Nanobody design against a NarL/FixJ family response regulator

The target is a DNA-binding response regulator of the NarL/FixJ family, possibly just one domain of it. The site is a short strand with its neighbouring helices and loops.

Target sequence: MTTTVEAVGTTTYGPPRRRVPVGVHASDPILRAGVVHQLRQRPEVDLLPEEDAERASVALVVVDQVDEETTRLLRRLRHGDARVGLVVGRFERTALQSAIECGVAAVLRRATATGERLVEMVTAMSRGEGVLPGDLLGHLIDHVGRLQREVLDPRGLTLSTLTAREVDVLRLIAEGFDTAEIAAKMSYSERTVKNILHEITTRLHLRNRAHAVGYALRQGLI

Starting nanobody: QVQLVESGGGLVQAGGSLRLSCAASRRISDLFFMAWFRQAPGKEREFVAKIDPRSGSTTYGDSVKGRFTISRDKGKNTVYLQMDSLKPEDTAVYYCAALRVTKLKGFIYFKNYWGQGTQVTVSS

Predicted complex (target, then binder):
Amino acid sequence: MTTTVEAVGTTTYGPPRRRVPVGVHASDPILRAGVVHQLRQRPEVDLLPEEDAERASVALVVVDQVDEETTRLLRRLRHGDARVGLVVGRFERTALQSAIECGVAAVLRRATATGERLVEMVTAMSRGEGVLPGDLLGHLIDHVGRLQREVLDPRGLTLSTLTAREVDVLRLIAEGFDTAEIAAKMSYSERTVKNILHEITTRLHLRNRAHAVGYALRQGLI
Amino acid sequence: QVQLVESGGGLVQAGGSLRLSCAASRRISDLFFMAWFRQAPGKEREFVAKIDPRSGSTTYGDSVKGRFTISRDKGKNTVYLQMDSLKPEDTAVYYCAALRVTKLKGFIYFKNYWGQGTQVTVSS
């Protein structure tokens, strides 16, 4: 394959350096400690405390392998503004498809996850780039249509979009709050909340609010 | 950076034809592929066609096979979508897209680019 090379070490590096806010999502404390240790030493990275990880511009999900719990996390993170990267111990072909469908922008195998590689990945993600191990290029090519949409869409793979306020409304409904309670919590009028729900159901051709919550849960939007 | 500008959309009668163009701000041979997607009101964005601008190899979505043809002109840095036998179901905003791929030290770096879209309306 012949492509134009725009490597990190070229003269294309331009604006003043900015620290990239990074959040680490890892349930295994040993895996978390390893990634945190590598990133803490790097001036390119503003590593956020665990309680602030949801505010990051780059989210790193660190797992041994991609399972259902990981997939649910990836879908949740897709709703935020963060670019999501996956640091993974074992990464099979089927996991690649799932990760791309969930909007993952970068994949790094843990065996090669040095501090330098992590910084390269984080930096590329902050510029809107995706990063994959070179051996996975063929798998991207093999998934015509859906993967091309998912790779080409900067927000990820879902074609149904809910705004942040729409997601917040649906989450509160799923938690059992009524229109008045939602309005109070979000500092909206009840009319505004009803209008938001109407716009969701009309746009997505859904029957009612319960259907909208079910749709959002099945699509991983909430 | 890559800028993509679509043109050629418009209103056409069912059974008619339309040709979309996508002009790129850089050599299209530098891009891994270029593609067309479309999005109808209230529907998910749908893959239409892609082309490898170097080899000319093409792939089509199931709903447009046999009716649409993607092609390129490397001299004009432009990709085309010839749409024949148009149906009302083809009504959508059509987007040009490109994927740029760079290889460095065993990794691939990729970035996608989208145009602003052009409206195609097929009346009965």

All structures and outcomes here are computed predictions rather than measurements. Numbering is sequential along each chain, not by an antibody scheme. Mutations are always in the binder, and each step is made on the running best and compared with it. At the start, the binder's CDR3 loop pairs its backbone with the target strand at G130 and L132.

1. What follows from D30N in CDR1 with V101Y and K103R in CDR3, where no original residue steadily touches the target? The variant ranks worse, and the starting design stays. It cannot be placed reliably on the target, and the original contacts do not explain why.

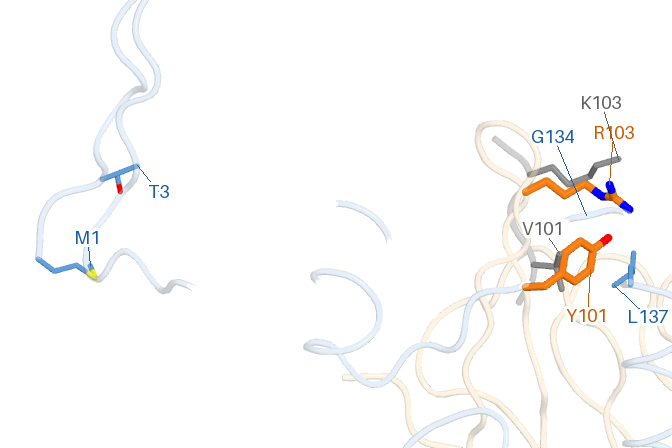
V101Y and K103R are shown with target M1, T3, G134 and L137, with old side chains gray, new ones orange and target residues blue. These views use one predicted model apiece and draw its polar contacts as dashes; some don't hold up in repeat predictions, and the text doesn't count them.

2. How do F33H, R100Y, L104S and N112S fare? Binder F33 lies against target Q148 and L152, N112 hydrogen-bonds to the target backbone at V151 and L152, and the other two lack steady contacts. Predicted binding is greatly reduced. No dependable pose emerges, perhaps because two contacts with target L152 are disturbed together.

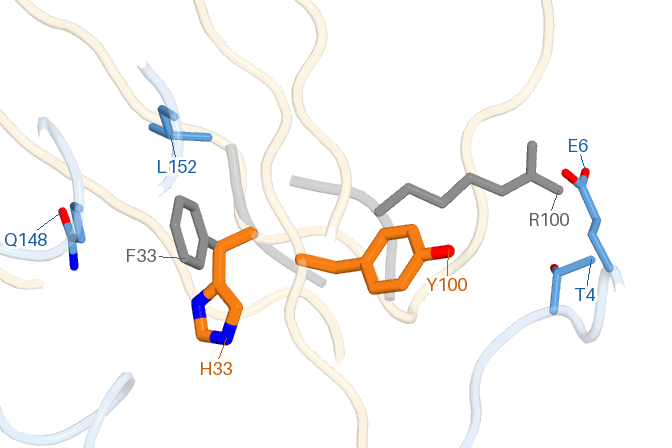
F33H and R100Y appear with target T4, E6, Q148 and L152.

3. What about I108V, Y109Q and F110V, along the paired stretch of CDR3? The isoleucine touches target L132 and L137, the tyrosine A124 and V131, and the phenylalanine G130 through L132 and V151. This design ranks far worse, with no reliable pose. Smaller or more polar side chains probably remove packing that supports the backbone pairing.

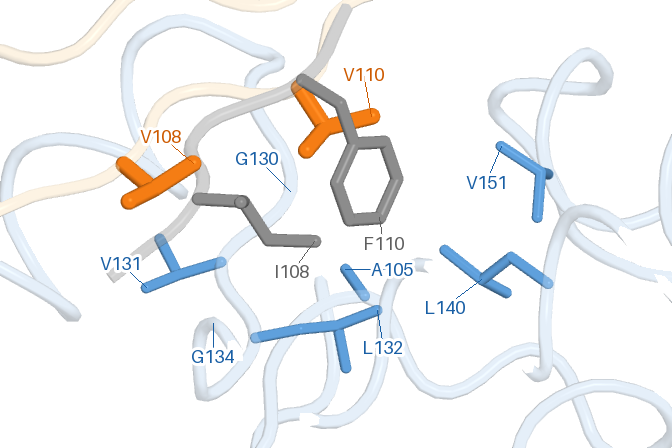
I108V and F110V are drawn with target G130, V131, L132 and V151.

4. What does F110Y do alone, adding a hydroxyl to the ring that rests on the target strand and V151? Predicted binding is improved, and this becomes the running best. Binder Y110 keeps the backbone bond to target G130, touches L140 rather than V151, and gains a hydrogen bond to the backbone of target A105. The hydroxyl likely anchors the ring, outweighing a lost contact between binder R45 and target L159.

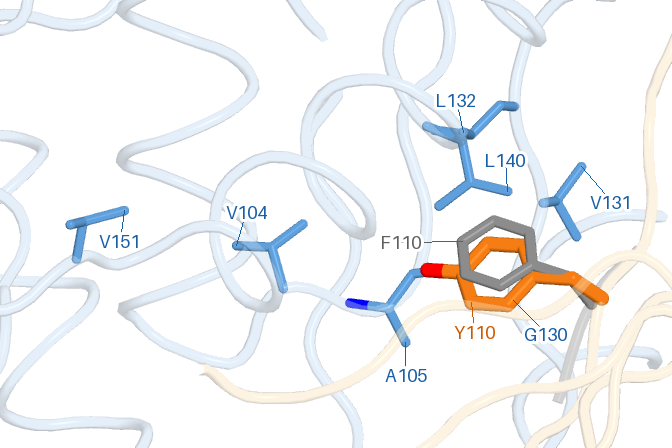
F110Y is shown among target A105, G130, L132, L140 and V151.

5. What happens when Y109F removes the hydroxyl from the neighbouring ring, which sits on target A124 and V131? Predicted binding is essentially unchanged, so the tyrosine stays. The pose shifts, but phenylalanine covers the same residues, suggesting that the ring does most of the work here.

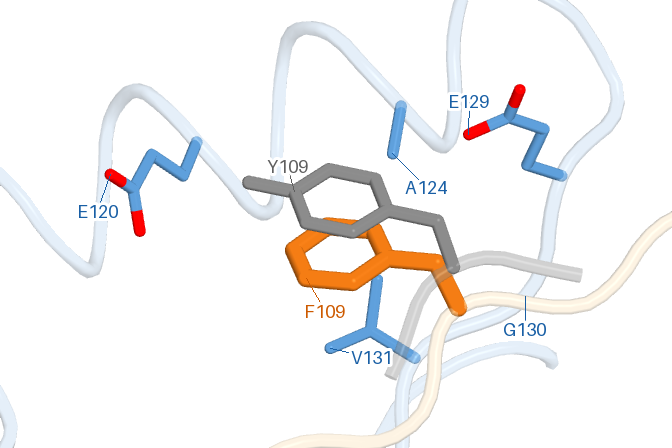
Y109F appears with target E120, A124 and V131.

6. How does the design respond to F33I, I108N, Y109L and Y113I? Binder F33 now touches target V144, I108 and Y109 lie along the target strand, and Y113 has no steady partner. It ranks far worse and cannot be placed with confidence. Putting polar asparagine against target L132 and L137 is one plausible cause.

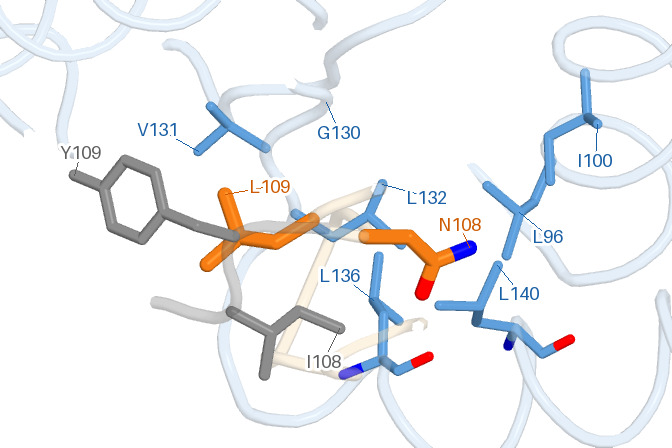
I108N and Y109L are drawn with target V131, L132, L136 and L140.

7. What comes of F107L with N112F? Binder F107 covers target L108, R117, V131 and P133, while N112 by now has no steady contact. The pair ranks better and is carried forward. In a shifted pose, the leucine keeps those partners except P133, and the new phenylalanine reaches target V144, although binder K105 loses a salt bridge to target E120. The added hydrophobic contact may explain the gain, but neither mutation is tested alone.

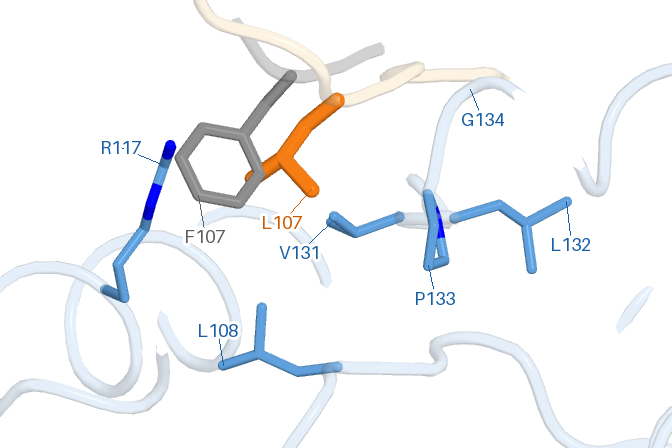
F107L is shown with target L108, R117, V131 and P133.

8. Where do F33L, K105G, I108V and K111R lead? Binder F33 touches target V144, I108 touches target L132, G134 and L137, and the lysines hydrogen-bond with target R117 and R127, respectively. Predicted binding is improved, and all four join the running best. Those hydrogen bonds survive, the arginine adds one to the backbone of target G128, and the leucine and valine keep target V144 and L137. As the pose shifts, binder F47, K50 and Y110 gain contacts with target V144, I141 and V151, respectively, so the benefit may lie in the overall fit.

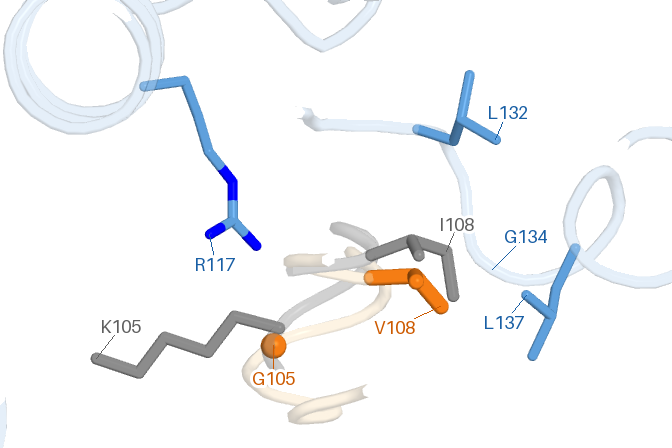
I108V and K105G appear with target R117, L132, G134 and L137.

9. What is the effect of L99W, which enlarges a CDR3 residue resting on target I141? The result ranks far worse. Tryptophan meets target V144 instead, the pose moves, binder L33 and F47 both lose V144, and binder V101 loses target L137. The bulky ring seems to crowd out its neighbours.

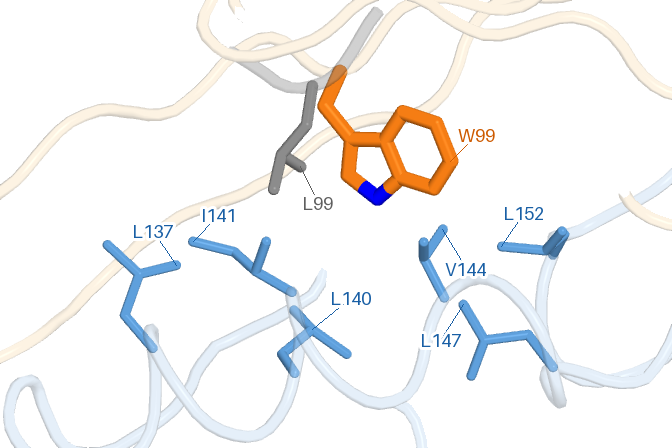
L99W is drawn with target L137, L140, I141 and V144.

10. How do L33P, G106E, Y109S and F112Y compare? In order, the old residues touch target V144, the G134 backbone, A124 and V131, and a patch of V144, L147 and L152. Predicted binding is sharply reduced. In a shifted pose, serine hydrogen-bonds to target E129 but gives up the ring's packing, proline only grazes the target, and tyrosine keeps just V144. The G134 bond persists, so lost hydrophobic contact is the likelier cause.

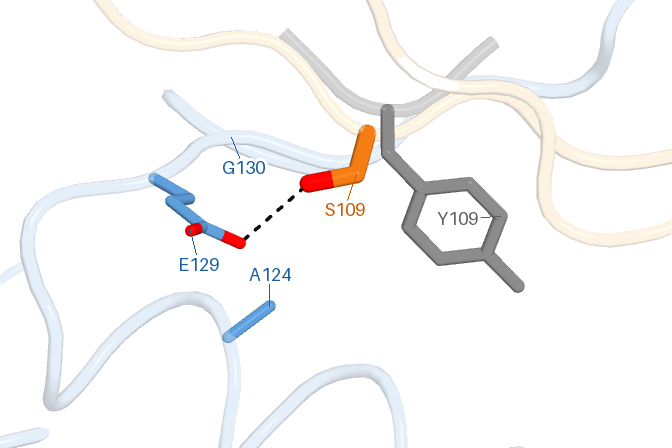
Y109S is shown with target A124, E129 and G130.

11. What do F32A, D52L and L104K bring? Binder F32 lies on target L137 and I141, D52 has no steady contact, and L104 brushes target R117. The design ranks better and becomes the running best. The lysine forms a salt bridge with target E120, while the alanine and leucine only skim target I141. Binder L33, K50 and L99 gain contacts with target I141, D142 and L140, respectively. Both charge pairing and closer seating may contribute.

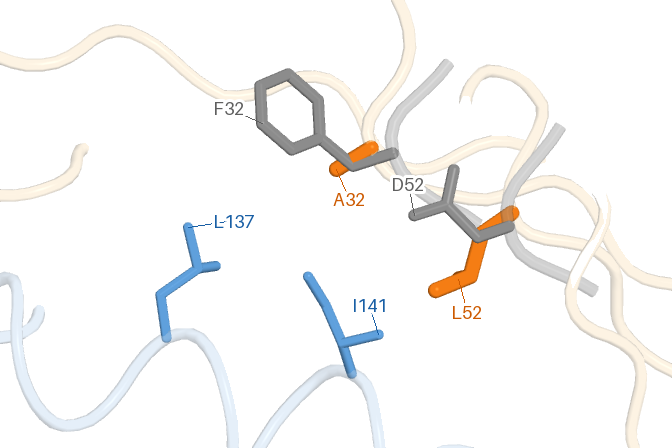
F32A and D52L appear with target L137 and I141.

12. What happens with L52Y, V108F, Y110T and F112V? Binder L52 grazes target I141, V108 touches target L137, and Y110 and F112 together span the target from its strand to V151 and L152. Predicted binding is much reduced. The backbone pairing survives a shift in pose, but threonine touches only target G130 and the new valine has no steady partner. Shrinking both rings probably leaves the hydrophobic surface uncovered.

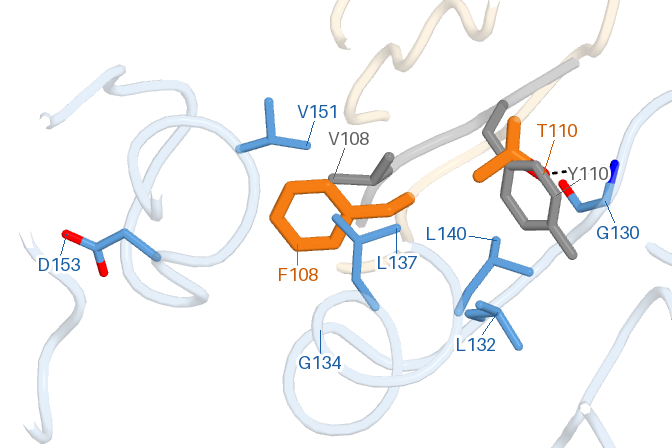
Y110T and V108F are drawn with target G130, L132, L137, L140 and V151.

13. How about R111N and F112Y? Binder R111 bonds to the backbone of target R127 and touches E129, while F112 covers target V144, L147, V151 and L152. This pair ranks worse. The pose shifts, asparagine loses the hydrogen bond, tyrosine makes only glancing contacts, and binder R45 loses its salt bridge to target D153. A hydroxyl may suit this nonpolar patch poorly, though the shorter asparagine could share the blame.

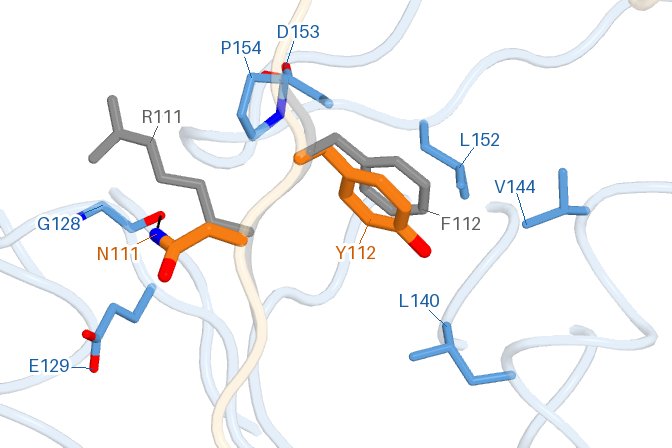
F112Y and R111N are shown with target E129, L140, V144, L152 and P154.

14. What results from A32Y, K50D, G105R and Y110K? In order, the old residues skim target I141, bond to the I141 and D142 backbone, bond to R117, and nestle among L132, L140 and V151. The variant ranks far worse, with no trustworthy pose. Placing a charge in the tyrosine's hydrophobic niche and reversing another near target D142 could both be costly.

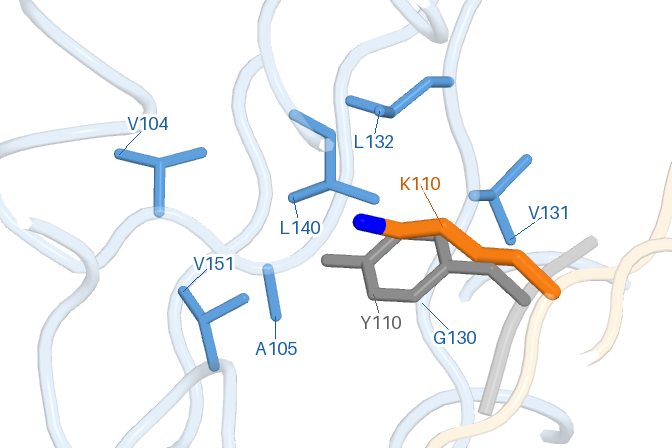
Y110K appears with target A105, G130, L132, L140 and V151.

15. What do L52N and F112M do, replacing a light touch on target I141 and the ring over V144, L147, V151 and L152? Predicted binding is reduced. Asparagine has no steady contact, methionine holds only target L152, and the salt bridge to target D153 is lost. A flexible chain may cover this patch less well than a flat ring.

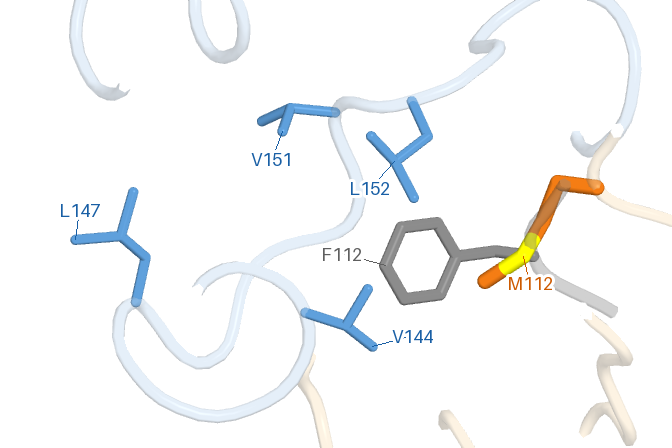
F112M is drawn with target V144, L147, V151 and L152.

16. How do A32P, Y109Q and F112T turn out? Binder A32 grazes target I141, Y109 touches target A124 and V131 and now hydrogen-bonds to E120, and F112 covers the same nonpolar patch. The combination ranks worse. In a shifted pose, proline still grazes I141, glutamine keeps only A124, and threonine touches only target L152, bonding to its backbone. New hydrogen bonds here and elsewhere apparently do not make up for two lost rings.

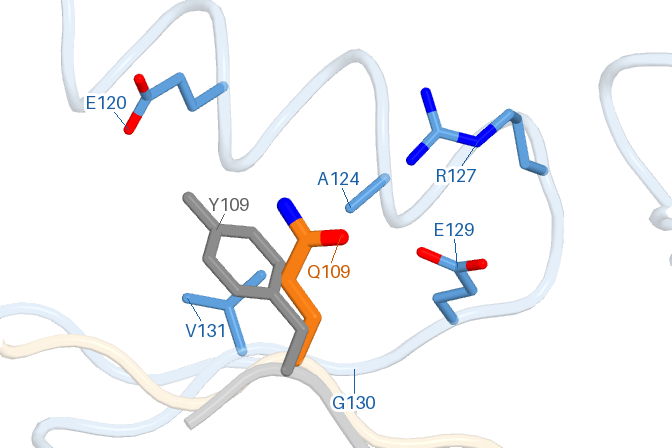
Y109Q is shown with target E120, A124 and V131.

The best design overall comes from step 11. It carries F32A, F33L, D52L, L104K, K105G, F107L, I108V, F110Y, K111R and N112F, ranks far better than the start, and has a confidently predicted interface.

Final nanobody: QVQLVESGGGLVQAGGSLRLSCAASRRISDLALMAWFRQAPGKEREFVAKILPRSGSTTYGDSVKGRFTISRDKGKNTVYLQMDSLKPEDTAVYYCAALRVTKKGGLVYYRFYWGQGTQVTVSS

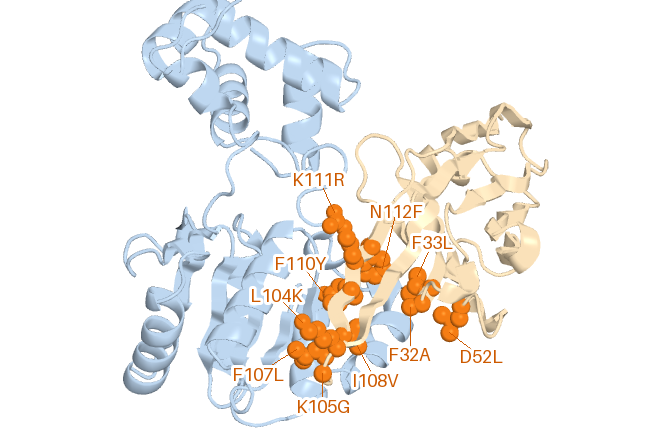
The whole final complex shows the target in pale blue and the binder in pale orange, with side chains that differ from the start as orange spheres.

For this target, the predictions favor a CDR3 whose backbone at 106, 108 and 110 bonds to target G134, L132 and G130, with hydrophobic side chains alongside. Tyrosine at binder 110 has the clearest support, since it improves the ranking alone, combining ring packing with a bond to target A105. Binder 109 appears to want an aromatic ring over target A124 and V131, either tyrosine or phenylalanine. At binder 112, phenylalanine best covers target V144, L147, V151 and L152, although this position is never changed alone.

The favored design also has medium-sized aliphatic residues at binder 33, 99, 107 and 108. Around them, binder K104 and R45 pair with target E120 and D153, and binder K50 and R111 bond to the target backbone, though their separate contributions are untested. The predictions disfavor tryptophan at binder 99, and combinations that replace the rings at 109, 110 or 112 with small, polar or charged side chains.